Mutational analysis of a nanobody against a LigA-related protein

The target was a DNA ligase LigA-related protein from Paenibacillus.

Target sequence: MTSRNDDFLTVATIMQRRRQFLVHSFLYYVLDESFISDGQFNDWCRELIQLQADHPDLCADLPYHELTKNLNTDFSAEAMGIGKSDYPLPIVSAALFTLHQHKKSKTAFKNFAEKYGYGLES

Starting nanobody (VHH), numbered sequentially along the chain: QVQLVESGGGLVQAGDSLRLSCAASGRTFSFFAEGWFRQAPGKERERVASISSATGKTDYADSVKGRFTISRDNAKRTLYLQMNTLKPEDTAVYYCAAIDEFAGIYWGQGTQVTVSS

All structures and effects came from comparing computed models, and none was measured.

When the binder took on F32L+A33I+K57R, predicted binding improved. In CDR1, L32 kept the phenylalanine's contacts with target M15, L62 and P63 and added V11. Where A33 had only grazed target F8, the larger I33 lay against D7, F8 and V11. In CDR2, R57 formed a salt bridge to target D7 that the lysine had lacked. The pose shifted, pairing framework R47 with target D6. Fuller nonpolar packing and charge pairing may both have helped, and this mutant became the reference.

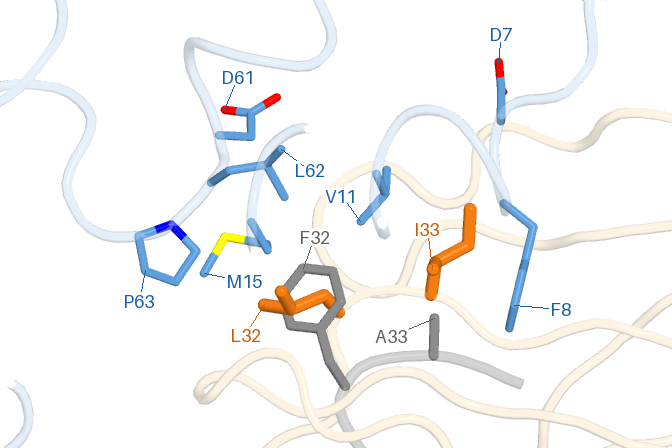
F32L+A33I near target F8, V11 and M15, with old side chains gray, new ones orange and target residues blue. Here and below, any dashes link polar atoms that lie close in one sampled model; a bond that most other predictions lack is treated as absent in the text.

Once S50F+A97V was made, the predicted interaction was severely undermined. S50 in CDR2 had skirted target D7 and F8, and A97 in CDR3 had rested on F8. The mutant could not be placed reliably, perhaps because larger side chains left too little room for that ring.

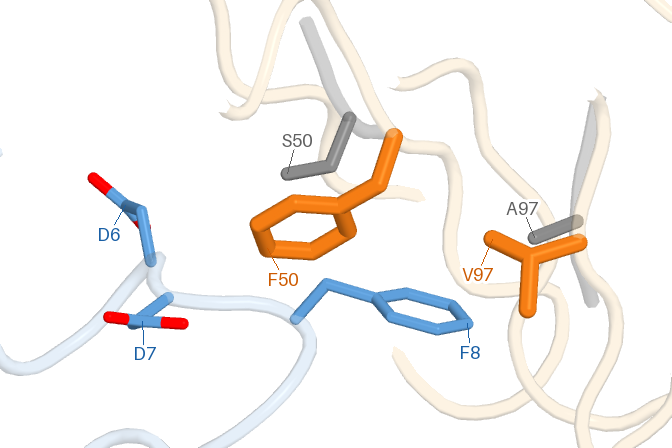
S50F+A97V near target D6, D7 and F8.

L32R+T55V+R57N rendered the binder far less potent in the prediction, with no dependable complex. It put a charge where L32 had met nonpolar target V11, M15, L62 and P63, and removed the arginine paired with target D7. Either seemed costlier than replacing T55, which scarcely reached target D61.

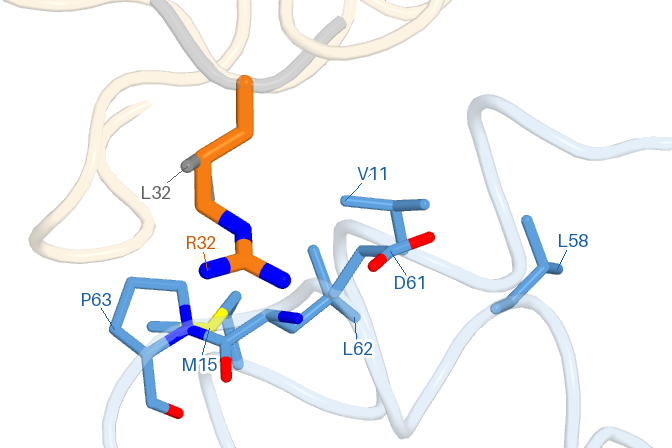
L32R laid onto the reference pose, with target V11, M15, L62 and P63.

The L32Y+G35D+D59K mutant looked like a large step backward in predicted binding, and its orientation was uncertain. L32 had occupied the nonpolar patch around target M15, and D59 in CDR2 had bonded to the backbone of target D7. G35 in CDR1 had bordered target F8, where a carboxylate would probably be hard to bury.

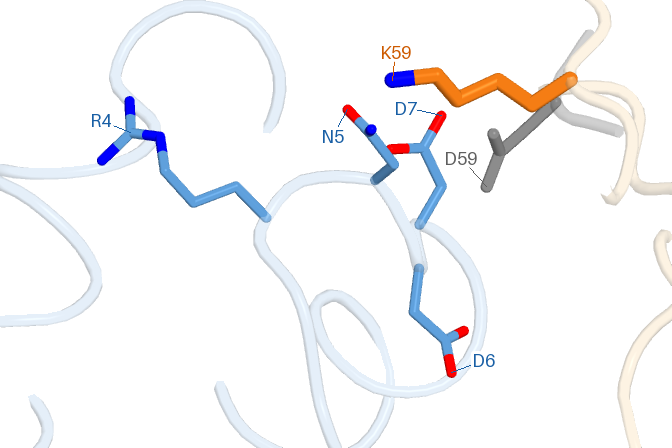
D59K laid onto the reference pose, with target N5, D6 and D7.

With E34M+S50N+R57T, the result was a large loss of predicted binding, and no credible pose emerged. Binder E34 and S50 had only brushed target F8, so losing the R57 salt bridge to target D7 was one possible cause and crowding at position 50 another.

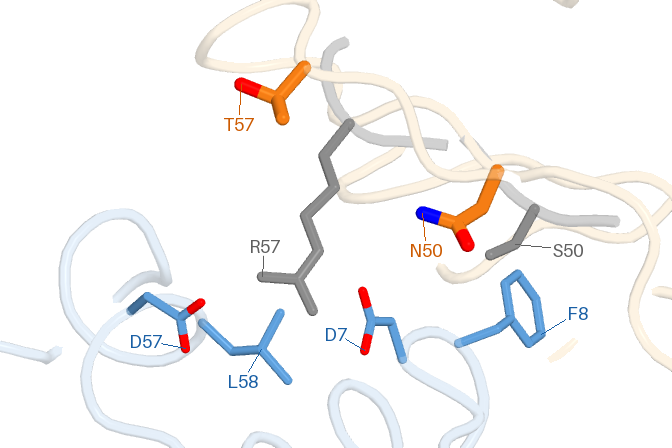
S50N+R57T near target D7, F8, D57 and L58.

Once T55N was made, the modelled interaction was strengthened. The CDR2 threonine had hardly touched target D61, whereas asparagine hydrogen-bonded to it, presumably because its amide carries a donor farther from the backbone. T55N was carried forward.

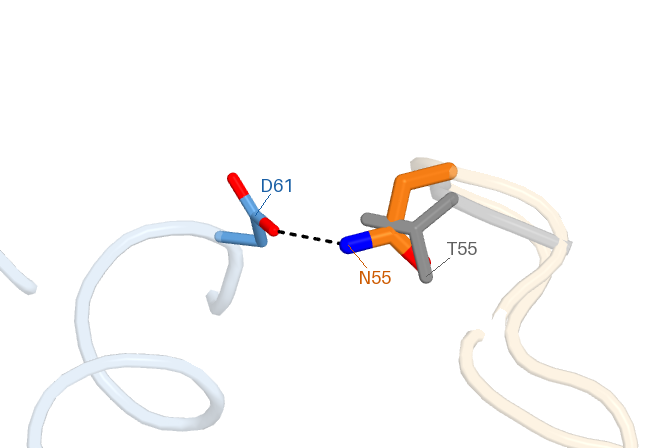
T55N beside target D61.

I33V+D59N+F102H made the binder much less potent by prediction, leaving its placement unresolved. It shortened the side chain covering target F8 and V11, neutralized the aspartate beside target D7, and put a more polar ring where F102 in CDR3 had met target P90. The three effects could not be separated.

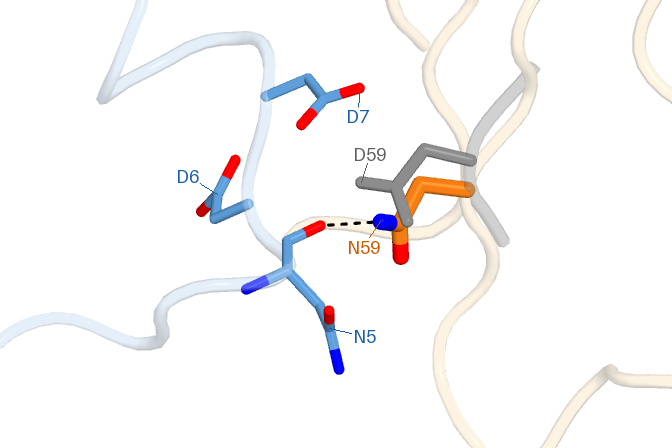
D59N near target N5, D6 and D7.

The L32Y+G35D+I99K mutant appeared to be a major setback in the computation and had no trustworthy pose. I99 in CDR3 had contacted target F8, V11 and A12, with G35 at the edge of F8 and L32 against M15. Two charges and a bulky phenol probably suited this nonpolar helix face poorly.

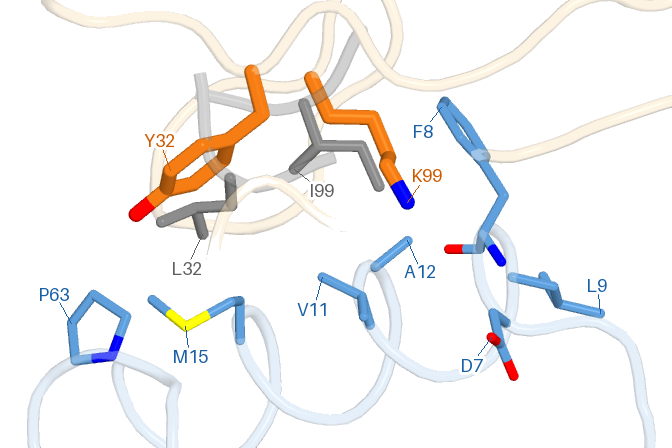
L32Y+I99K laid onto the reference pose, with target F8, V11, A12 and M15.

When the binder took on L32I+I33D+I105V, predicted binding fell sharply, and no reliable contacts could be assigned. I33D was the likeliest cause, since it placed an acid where isoleucine had met target F8, V11 and the acidic D7. The milder changes at L32, against target M15, and I105, against target F8, may also have loosened the fit.

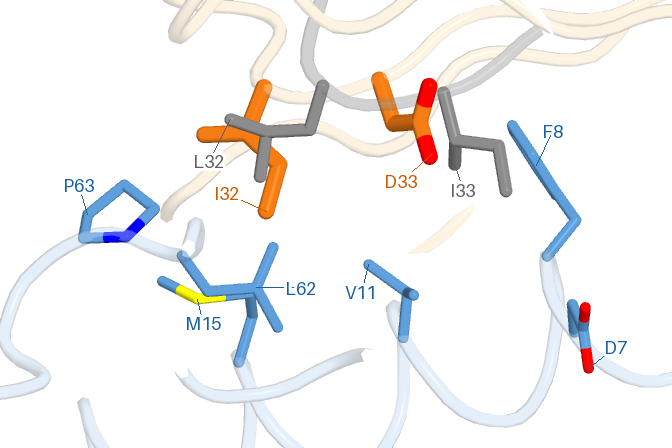
L32I+I33D near target D7, F8, V11 and M15.

Once I33M+G35F+R57E was introduced, the predicted interaction was greatly weakened, with no well-defined complex. R57 had paired with target D7 and leaned on L58, so glutamate plausibly turned attraction into repulsion. Reshaping I33 and adding a ring at G35 may also have crowded target F8.

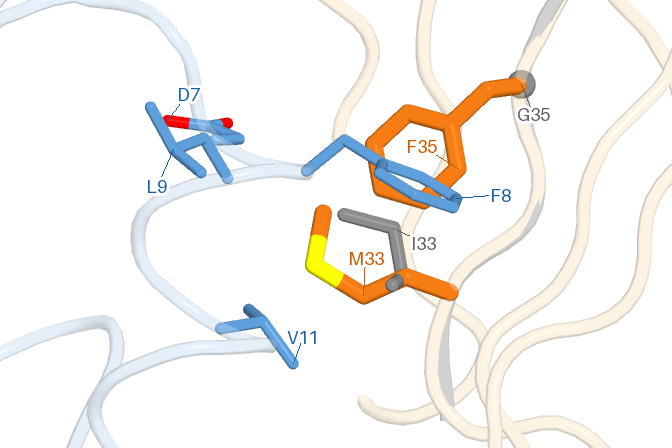
I33M+G35F laid onto the reference pose, with target D7, F8 and V11.

S52L+I99V rendered the binder more potent in the prediction. S52 in CDR2 had made no stable contact, whereas leucine reached target L58. The smaller V99 kept target F8 and A12 but gave up V11, and the bond from N55 to target D61 disappeared. The new nonpolar contact may have outweighed these losses, although neither mutation was tested alone. Both entered the reference.

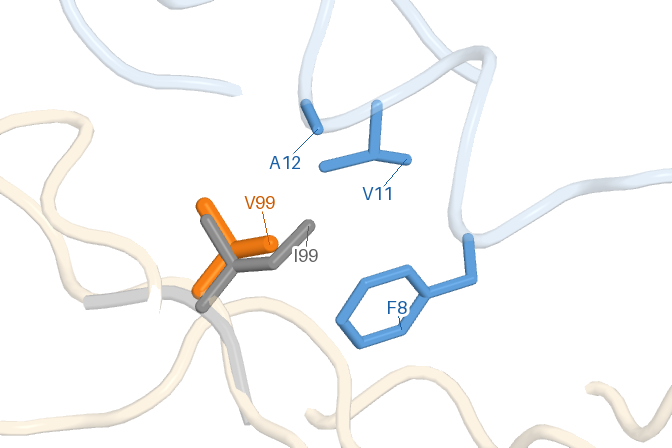
I99V near target F8, V11 and A12.

The D59K+A97I+E101M mutant looked about even with the reference in predicted binding and was not kept. K59 replaced a like-charge approach with a salt bridge to target D7, but R57 lost its own bridge to that residue and its contact with target L58, suggesting a simple trade. I97 met target F8 as alanine had, and position 101 stayed marginal beside target M15 and P63.

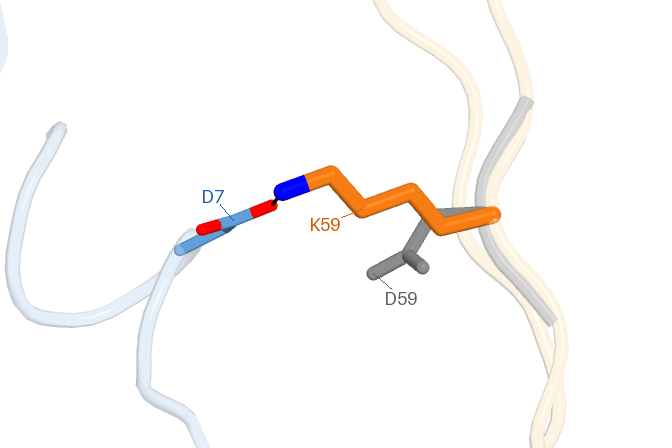
D59K beside target D7, with the reference binder laid onto the mutant's pose.

With L32P+R57P+V99A, the outcome was a steep loss of predicted binding and no settled pose. The prolines removed the leucine facing target M15, L62 and P63 and the arginine that now bridged target D7 and D57, and may have distorted both loops. Alanine also offered less surface than V99 to target F8 and A12.

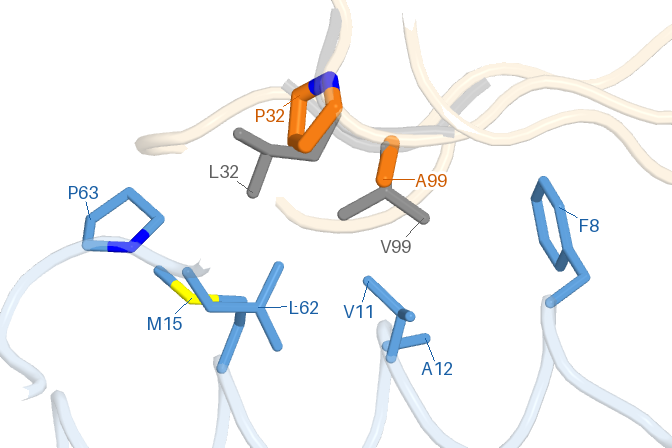
L32P+V99A laid onto the reference pose, with target F8, A12, M15 and L62.

Once D59N was made alone, the modelled interaction was undermined. D59 had packed against target D7 and bonded to its backbone despite the nearby negative charges of target D6 and D7. Asparagine still hydrogen-bonded to D7 but no longer packed against it, while R47 lost its packing with target D6, and R57 with target L58. These losses apparently outweighed the relief of repulsion and the restored bond from N55 to target D61.

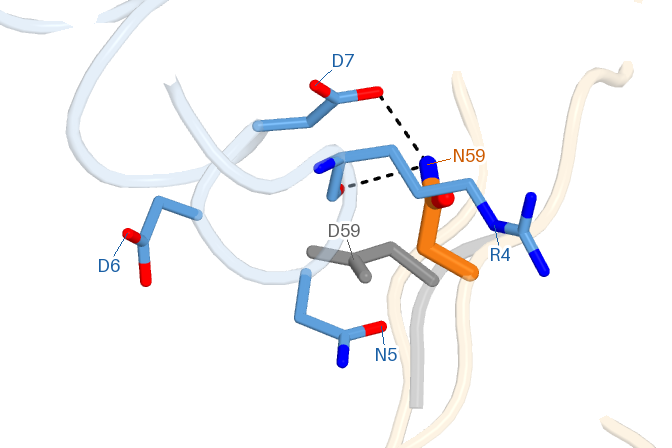
D59N near target R4, N5, D6 and D7.

R57L+F102Y left the binder neither more nor less potent by prediction, and the reference stood. L57 gave up the salt bridges to target D7 and D57 and only grazed L58. Y102 lay along target R19, where phenylalanine had made a backbone hydrogen bond to R19 and touched target P90. This contact and a regained bond from N55 to target D61 may have compensated, so R57 was not indispensable in this setting.

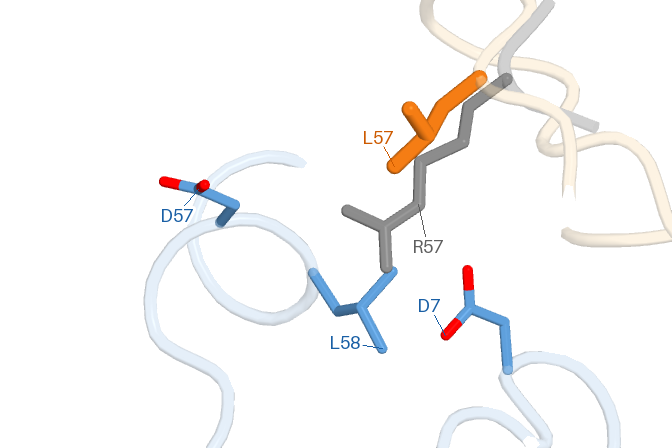
R57L near target D7, D57 and L58.

The R57K+A97W+A103E mutant looked far worse in predicted binding and could not be positioned with confidence. Lysine kept the charge facing target D7, which cast suspicion on the two CDR3 changes. Tryptophan may have been too large beside target F8, where isoleucine had fitted, and glutamate put a charge where A103 had rested on target M15.

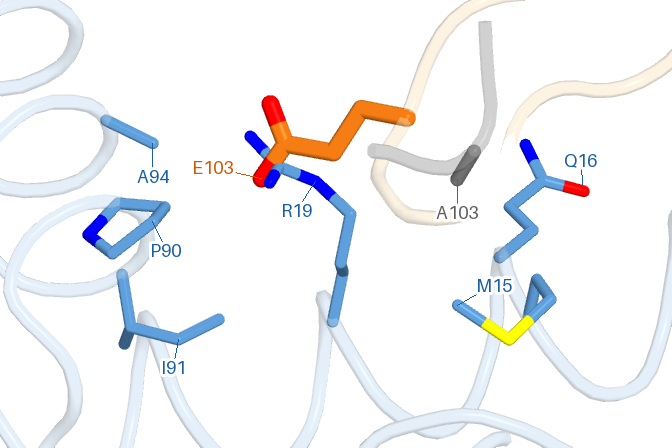
A103E laid onto the reference pose, with target M15, Q16 and R19.

When the binder took on A97G+A98P+I105M, predicted binding dropped heavily, with no convincing arrangement of the chains. A97 and I105 had pressed against target F8, and A98 had lightly touched it. Glycine and proline may have disturbed the base of CDR3 that held these side chains around the ring.

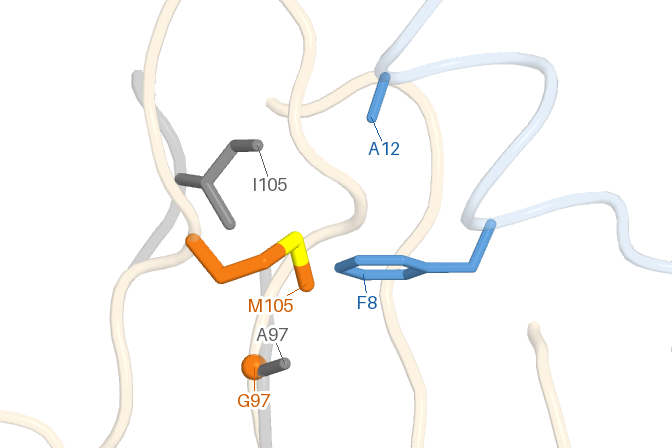
A97G+I105M laid onto the reference pose, with target F8 and A12.

Once E34M+F102Y+G104N was made, the predicted interaction was strengthened. Y102 kept the backbone hydrogen bond to target R19 and lay against that arginine instead of target P90, a pairing that suits aromatic rings. A103 gained contact with target Q16, and N55 again bonded to target D61. M34 stayed marginal to target F8 and N104 made no stable contact, so the contacts did not explain any contribution from either. All three mutations were kept.

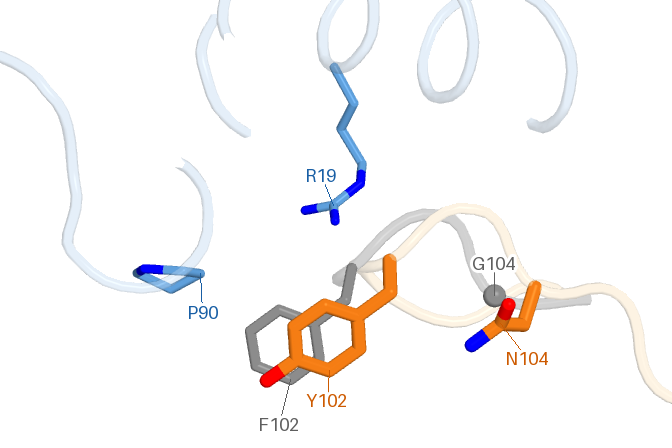
F102Y+G104N near target R19 and P90.

The best design overall carried F32L+A33I+E34M+S52L+T55N+K57R+I99V+F102Y+G104N. It had a confidently modelled interface and was predicted to bind far better than the starting nanobody.

Final sequence: QVQLVESGGGLVQAGDSLRLSCAASGRTFSFLIMGWFRQAPGKERERVASILSANGRTDYADSVKGRFTISRDNAKRTLYLQMNTLKPEDTAVYYCAAVDEYANIYWGQGTQVTVSS

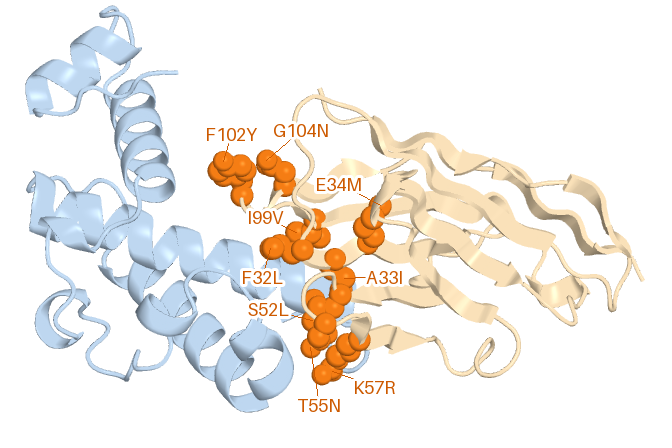
The final complex, with the target pale blue, the binder pale orange and side chains that differ from the start as orange spheres.

Taken together, the predictions favored a close nonpolar fit around target F8, V11, A12 and M15. Binder I33, F37, A97, V99 and I105 surrounded target F8, while L32 and A103 covered target M15. Around this core, they favored leucine at binder position 52 against target L58, asparagine at 55 donating to target D61, and an aromatic ring at 102 along target R19. Binder R57 and D59 suited target D7, although leucine at 57 and lysine at 59 were each tolerated in combination, whereas D59N alone was unfavorable. The predictions argued against charges at binder positions 32, 33, 35, 99 and 103, large rings at 35, 50 and 97, and prolines in the contacting loops, with the caveat that each of these was seen only alongside other mutations.